# Editing a minibinder against ribosomal protein uL10

The target is large ribosomal subunit protein uL10: MDRAEKAEAVSSLNATLSNAASVVIVRNLGLTVAQSTVLRQQMRDAGANFRVTKNRLAKIALDGTSYTGIGELLTGPTAIASSTDPVAAAKIAVEFAKTNDKLEIVGGGMGDVILDVEGVKALASLPSLDELRGKLVGLLQAPATKVAQIAAAPAGQLARVFGAYGAKEAA

We start from this minibinder: QSLKYIIAQLVIKFHQLKKEFKRKGIKDEDLLWKAFKKYERKFLKENGYSEEDIKIISNYVDDHLRQ

Co-folded model of the target and the binder:
């Protein structure tokens, strides 16, 4: 890889990591080409980026991101999974590792927080965005009718931080 | 910050606190939960959630963590 190709790889990875809500570091302990292809497809289907690059280049790509602390995890034959969904990369990596002992979960990052293996697994355990919205809508739809039922419906609606999720505030 | 991101951060914080308490030899689960609930409330208020929303989110997070 020449100097220009290295610079472009670093720039591309830096841009991807800068936009990621979470990052997972995995180690390839002997995946076949077929197994690697399945993993890459599962990551793509979940909206996650999966990148294999030399550790020195990956460490340089961390500069300017919130993930500089994961640089110490980049030892041996590692790959970087990342996603703008905070759970997707972790969920795919953890699920794949359950059925294939040639993929090792090393750790990761979410925001400026560095995750060990248990942290990545905890992150992977959260439900999908749709399941989460369903569960919260159910909780928010528990009877608040005693508050809103008669007087306040037209005048009492309040804008909330939840507006993006469609959650409703019961007065 | 999306609601999913907020909840993910709370779950990660709980596991970080649990690991820290284990490292310090603190086995009192009530102290762990008290520390977490103090953090959770502060974190949610700083992210602009109302008291009513905090109660709803906190209940979900409690149910998830106690599984």

Every structure and outcome here is computed, with each edit's effect inferred from how a model scores the predicted interface rather than from measurement.

## 1. Positions 3 and 60

We begin by editing the binder: L to P at position 3 and Y to F at position 60. L3 rests on target L136, and Y60 on target L132, K135, L136 and L139.

The mutant scores above the starting design and becomes our parent. The binder shifts, bringing P3 to target L139 and F60 to P127, L132 and K135. Shedding a hydroxyl may suit this greasy patch, though the proline could matter as much.

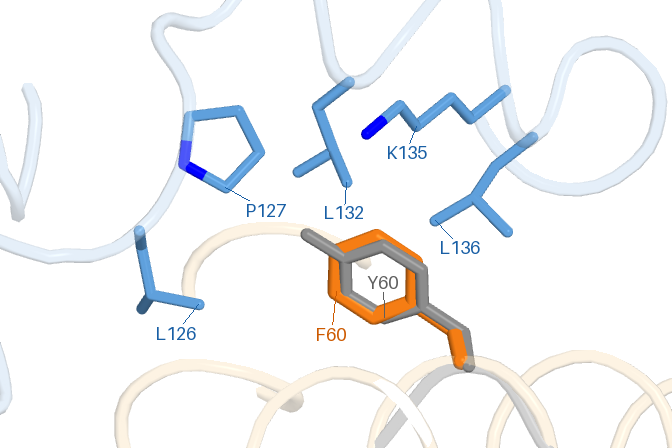
Y to F at position 60 near target P127, L132 and K135, with the old side chain gray, the new one orange and target residues blue. Dashes in these pictures mark polar contacts in a single prediction; the description keeps to bonds found in a majority of the models.

## 2. Positions 4, 46, 49 and 60

Next come K to I at position 4, E to D at 46, Y to L at 49 and F to W at 60. K4 lies against target P86, V87, L129 and L132 and forms a salt bridge with D85. E46 has no lasting contact, Y49 touches target P143, and F60 holds the patch we just saw.

This scores far below the parent. The model cannot place it confidently, so contacts offer no explanation.

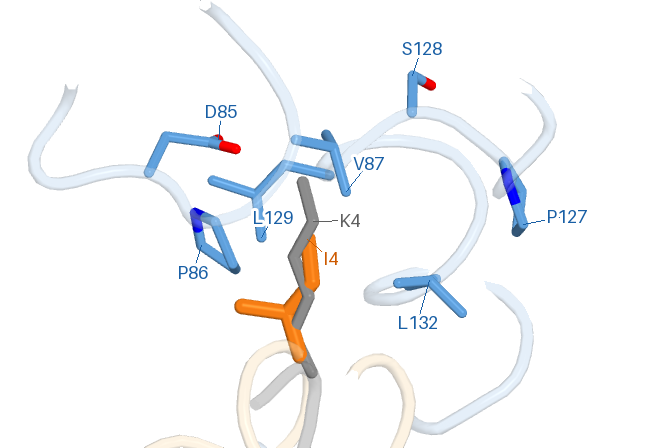
K to I at position 4 beside target D85, P86, V87 and L132.

## 3. Positions 5 and 16

Now take Y to F at position 5 and Q to G at 16. Y5 sits on target A21, P86 and M110, while Q16 grazes V113 and I114.

The pair scores below the parent. F5 keeps target A21 and P86 but loses M110, and G16 makes no regular contact. Thinner packing may be responsible, as may glycine's tendency to loosen a helix.

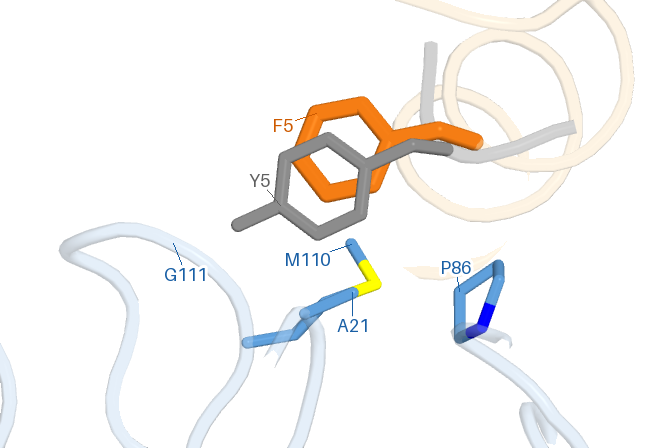
Y to F at position 5 with target A21, P86 and M110.

## 4. Positions 9 and 48

Here we have Q to F at position 9, which lies on target M110, and G to V at 48, a loop position brushing target V147.

Again the mutant scores below the parent. F9 meets target V113 instead, and V48 has no stable partner. Binder L31 and K38 reach target F162, but binder I12 loses M110. Giving up M110 perhaps outweighs those gains.

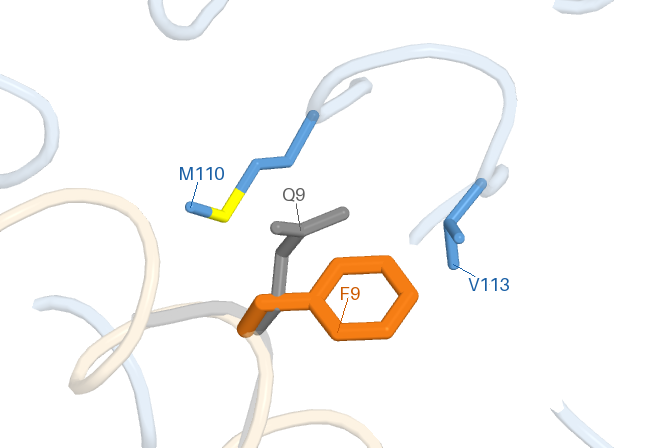
Q to F at position 9 near target M110 and V113.

## 5. Positions 1, 4, 47 and 60

This mutant combines Q to N at position 1, K to S at 4, N to E at 47 and F to L at 60. Q1 is free of the target and N47 skims its P143 and V147. K4 has its packing and salt bridge, and F60 covers target P127, L132 and K135.

It scores far below the parent. S4 only grazes the target, with no salt bridge, and L60 keeps just K135. Two anchors have shrunk together, which probably explains the fall.

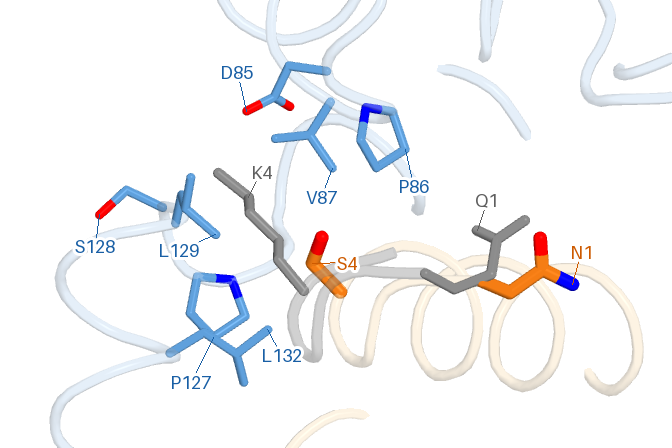
K to S at position 4 and Q to N at 1, with target D85, P86, L129 and L132.

## 6. Positions 45 and 57

Consider K to L at position 45, which has no persistent target contact, and I to E at 57, which leans on target L139.

The result is a score far below the parent's, and no reliable placement. A charge against leucine is a plausible cost, though we cannot separate the edits.

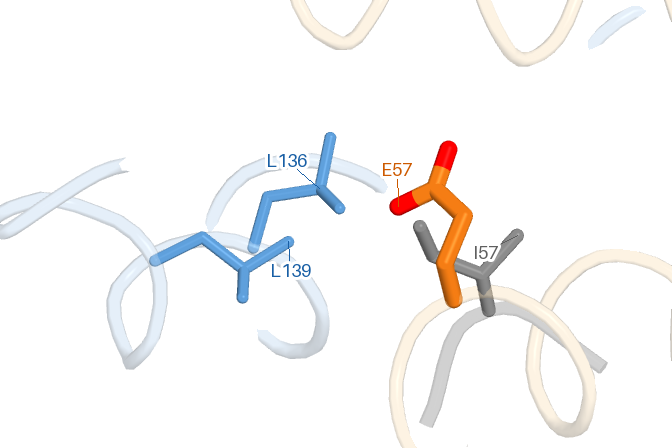
I to E at position 57 beside target L136 and L139.

## 7. Positions 8 and 15

We try A to W at position 8 and H to K at 15. A8 tucks against target P86 and M110, and H15 against E118 and G119.

This mutant also scores far below the parent, with its position on the target uncertain. Tryptophan may simply not fit where a methyl group already touches.

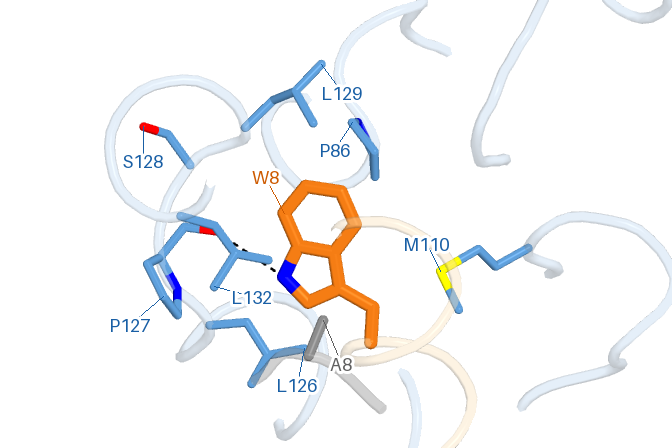
A to W at position 8 among target P86, M110 and L126.

## 8. Positions 4 and 16

The edits are K to M at position 4 and Q to Y at 16. Recall that K4 pairs with target D85 and packs around P86, whereas Q16 hardly reaches V113 and I114.

The mutant scores above the parent and replaces it. M4 contacts target P86 and F162. Y16 lies against target D116, hydrogen bonding to it and to the backbone of I114 and D116. The binder moves, too: P3 gains target V161, F162 and Y165, while I56 and F60 give up contacts.

So the salt bridge is dispensable here. Methionine's flexible, nonpolar chain and tyrosine's new bonds could each contribute.

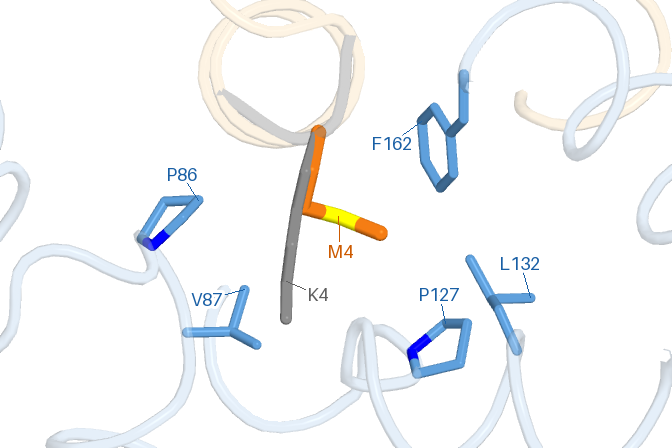
K to M at position 4 with target P86, V87, L132 and F162.

## 9. Positions 12 and 19

Now we make I to V at position 12 and K to N at 19. I12 nestles among target M110, L115, G119 and L123, and K19 forms a salt bridge with D116.

These edits score far below the new parent. V12 trades target G119 for V113, and N19 makes only a hydrogen bond to D116. The binder shifts, and P3 loses target V161, F162 and Y165. Less hydrophobic bulk or the missing charge pair could be the cause.

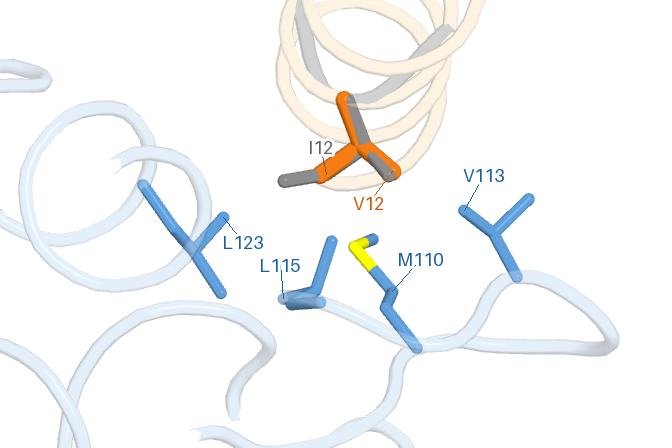
I to V at position 12 against target M110, V113, L115 and L123.

## 10. Positions 12 and 56

This time it is I to T at position 12, in that same cluster, with I to L at 56, which now touches target Q157 and V161.

Once more, the score is far below the parent's. T12 loses target G119, L56 moves to L139, and the shifted binder again drops those P3 contacts. Threonine puts a hydroxyl among greasy side chains, and both mutants suggest that position 12 prefers isoleucine's bulk.

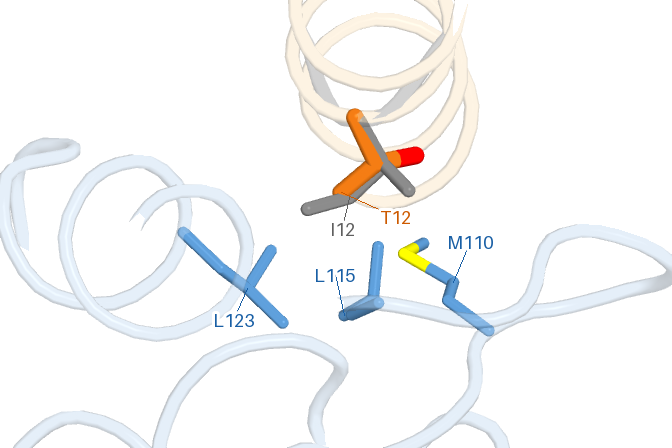
I to T at position 12 against target M110, L115 and L123.

## 11. Positions 4 and 57

Next is M to T at position 4 with I to F at 57. M4 contacts target P86 and F162, and I57 lightly touches L158 and V161.

The mutant scores far below the parent. In a shifted arrangement, T4 meets target P86, L129 and L132, F57 meets L139, and P3 loses the same partners. Contacts appear elsewhere, so the reason is unclear, although short, branched threonine may substitute poorly for methionine.

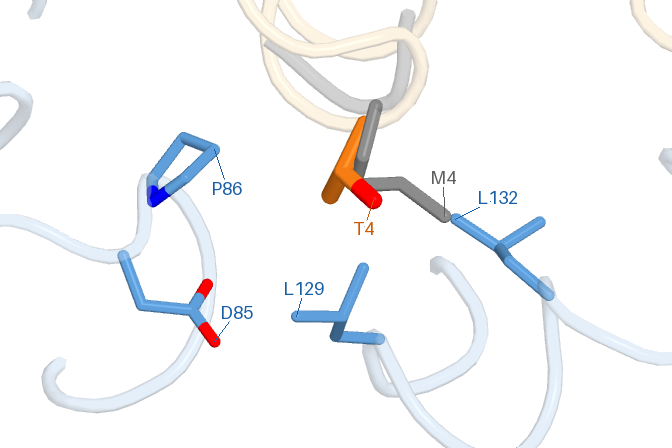
M to T at position 4 near target D85, P86, L129 and L132.

## 12. Positions 5, 8, 15 and 53

Here we combine Y to I at position 5, A to F at 8, H to N at 15 and D to V at 53. Y5 covers target A21, P86 and M110 and hydrogen bonds to the G111 backbone. A8 touches target M110, H15 engages D116, E118 and G119, and D53 grazes V161.

Together they score far below the parent, without a trustworthy docking arrangement. A second large ring at position 8 suggests crowding, but hydrogen bonding groups change too.

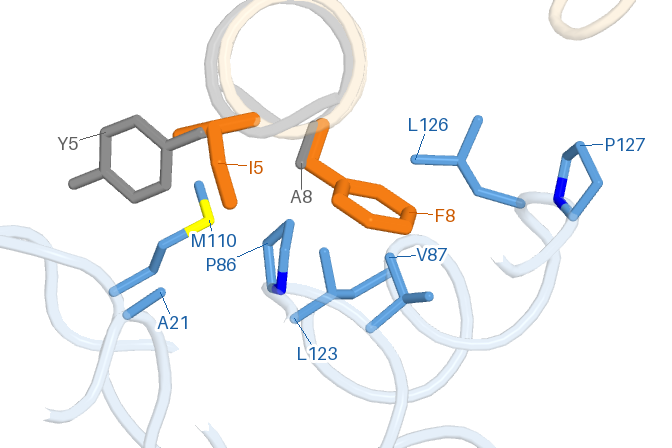
A to F at position 8 and Y to I at 5, with target A21, P86 and M110.

## 13. Positions 1, 9, 13 and 37

Take Q to P at position 1, Q to E at 9, K to H at 13 and K to R at 37. Q1 brushes target Y165 and Q9 lies on M110. Neither lysine has a regular partner on the target.

This mutant scores above the parent, so we carry all four edits forward. E9 keeps target M110, and the other three make no lasting contact. Binder A8 gains target P86 and Y16 gains G119, but several other contacts go. The contacts do not explain the improvement.

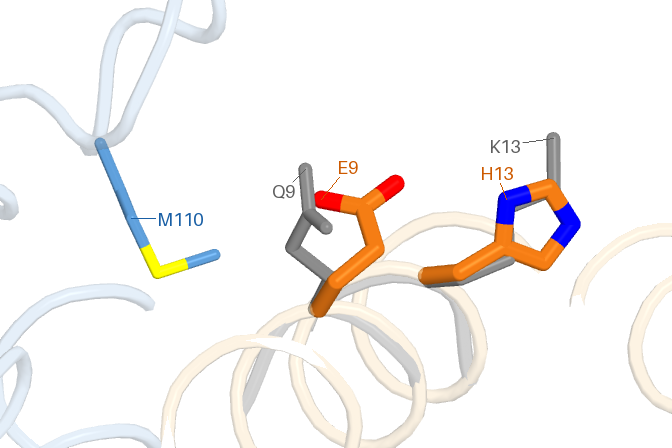
Q to E at position 9 and K to H at 13, with target M110.

## 14. Positions 15 and 16

We make H to F at position 15 and Y to S at 16. H15 rests on target E118 and A122. Y16 covers target L115, D116 and G119 and hydrogen bonds to D116, including its backbone.

The pair scores far below the parent. F15 retains only target A122, and S16 just reaches V113. Neither now engages the acidic residues, a likely cost.

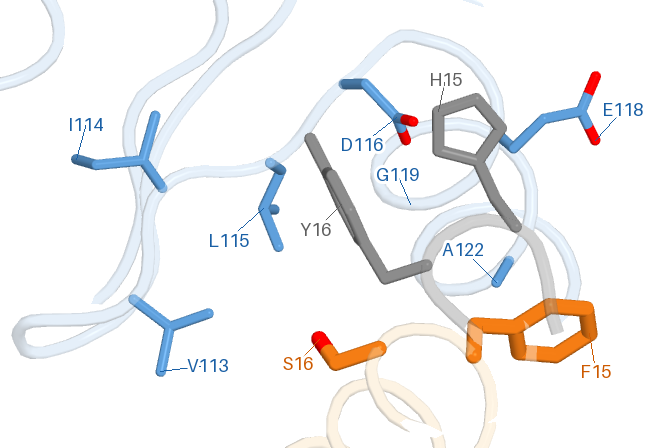
Y to S at position 16 and H to F at 15, near target V113, D116, E118 and A122.

## 15. Positions 6 and 16

Now try I to V at position 6, which has no stable target contact, and Y to L at 16, again replacing the partner of target D116.

The mutant scores about level with the parent, which we keep. V6 stays clear, and L16 only skims target V113. However, binder H15 now hydrogen bonds to target D116, and V11 gains A122. Tyrosine is therefore replaceable here, perhaps because histidine takes over.

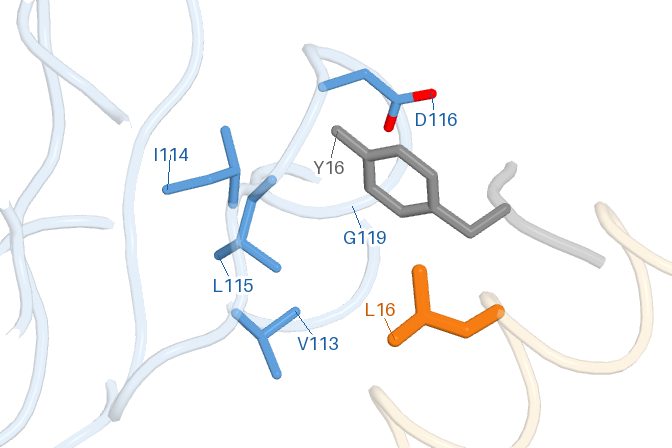
Y to L at position 16 near target V113, L115 and D116.

## 16. Positions 16 and 60

The edits here are Y to W at position 16, beside target D116, and F to I at 60, which sits on target P127 and L132.

This scores far below the parent. The binder shifts, W16 finds no consistent partner, and I60 touches target L132 and K135. Binder Y5 loses target P86, and I7 loses L126. Either edit might unseat the first helix.

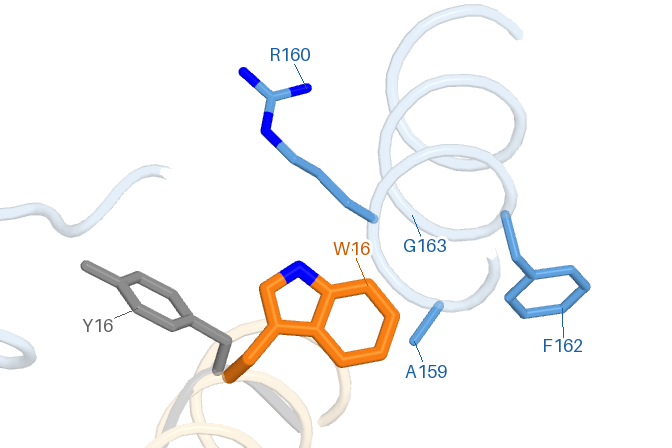
Y to W at position 16 with target A159, R160, F162 and G163.

## 17. Positions 4, 7, 15 and 16

We combine M to V at position 4, I to W at 7, H to Y at 15 and Y to G at 16. In this parent, M4 touches target P86, V87, L126 and L132, and I7 shares those leucines. H15 rests on target E118 and A122, and Y16 bonds to D116.

The mutant scores far below the parent and cannot be placed with confidence. With so much of one helix face altered, no single cause stands out.

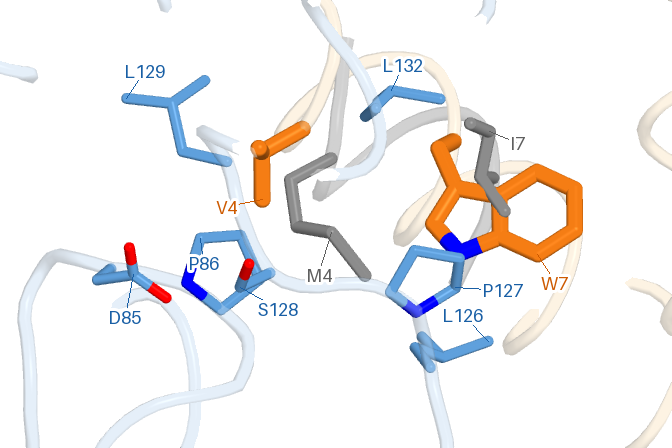
M to V at position 4 and I to W at 7, near target P86, L126 and L132.

## 18. Positions 3, 16, 34 and 64

Consider P to L at position 3, Y to F at 16, K to A at 34 and H to F at 64. P3 grazes target L140, Y16 bonds to D116, and K34 has no regular contact. H64 lies on target S125 and L126, hydrogen bonding to the serine.

The score lands far below the parent's. As the binder shifts, L3 gains target L132, L136 and V137, and F64 adds P127 but loses the hydrogen bond. F16 and A34 have no lasting partners. Binder I7 and V11 leave target L126, and I12 leaves M110, so extra peripheral packing seems to come at the center's expense.

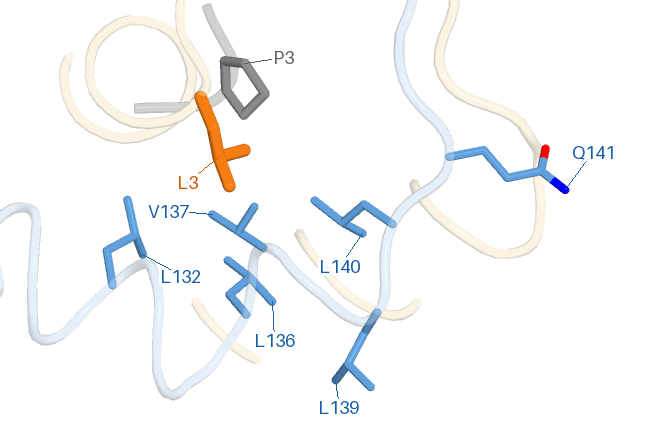
P to L at position 3 among target L132, L136, V137 and L140.

## What uL10 wants from a binder

Our best design is mutant 13, which includes the edits of mutants 1 and 8. It scores far above the start, with a confidently predicted interface: PSPMYIIAELVIHFHYLKKEFKRKGIKDEDLLWKAFRKYERKFLKENGYSEEDIKIISNFVDDHLRQ

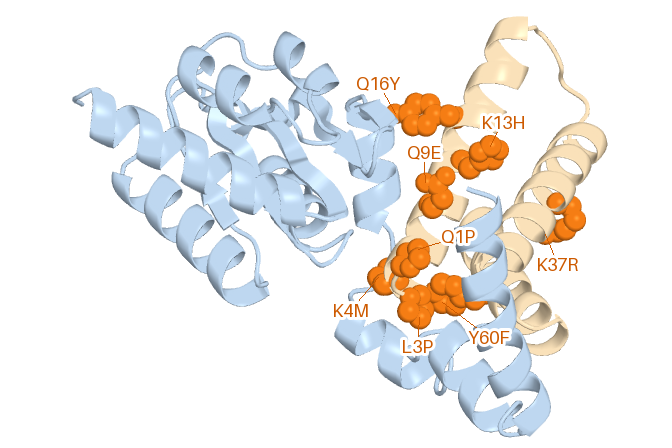
The final complex, with the target pale blue, the binder pale orange and side chains that differ from the start as orange spheres.

Every mutant carries several edits, so preferences at single positions remain inferences.

The predictions favor a mostly hydrophobic face on the binder's first helix. Long, flexible M4, with I7 and V11, covers the target patch around P86, L126 and L132. Aromatic Y5 and small A8 meet target P86 and M110, E9 also lies on M110, and bulky I12 packs against M110, L115 and L123.

At the edge, they favor polar partners for target D116: positively charged K19 and a hydrogen bond donor, either Y16 or, with leucine there, H15. On the third helix, nonpolar I56 meets target L139, aromatic F60 covers P127 and L132, and H64 hydrogen bonds to S125.

The predictions argue against large rings at position 8, short or beta-branched residues at 4, smaller residues at 12, and replacing F60 with L, I or W. They also disfavor trading the packing on target M110 for new contacts at the periphery.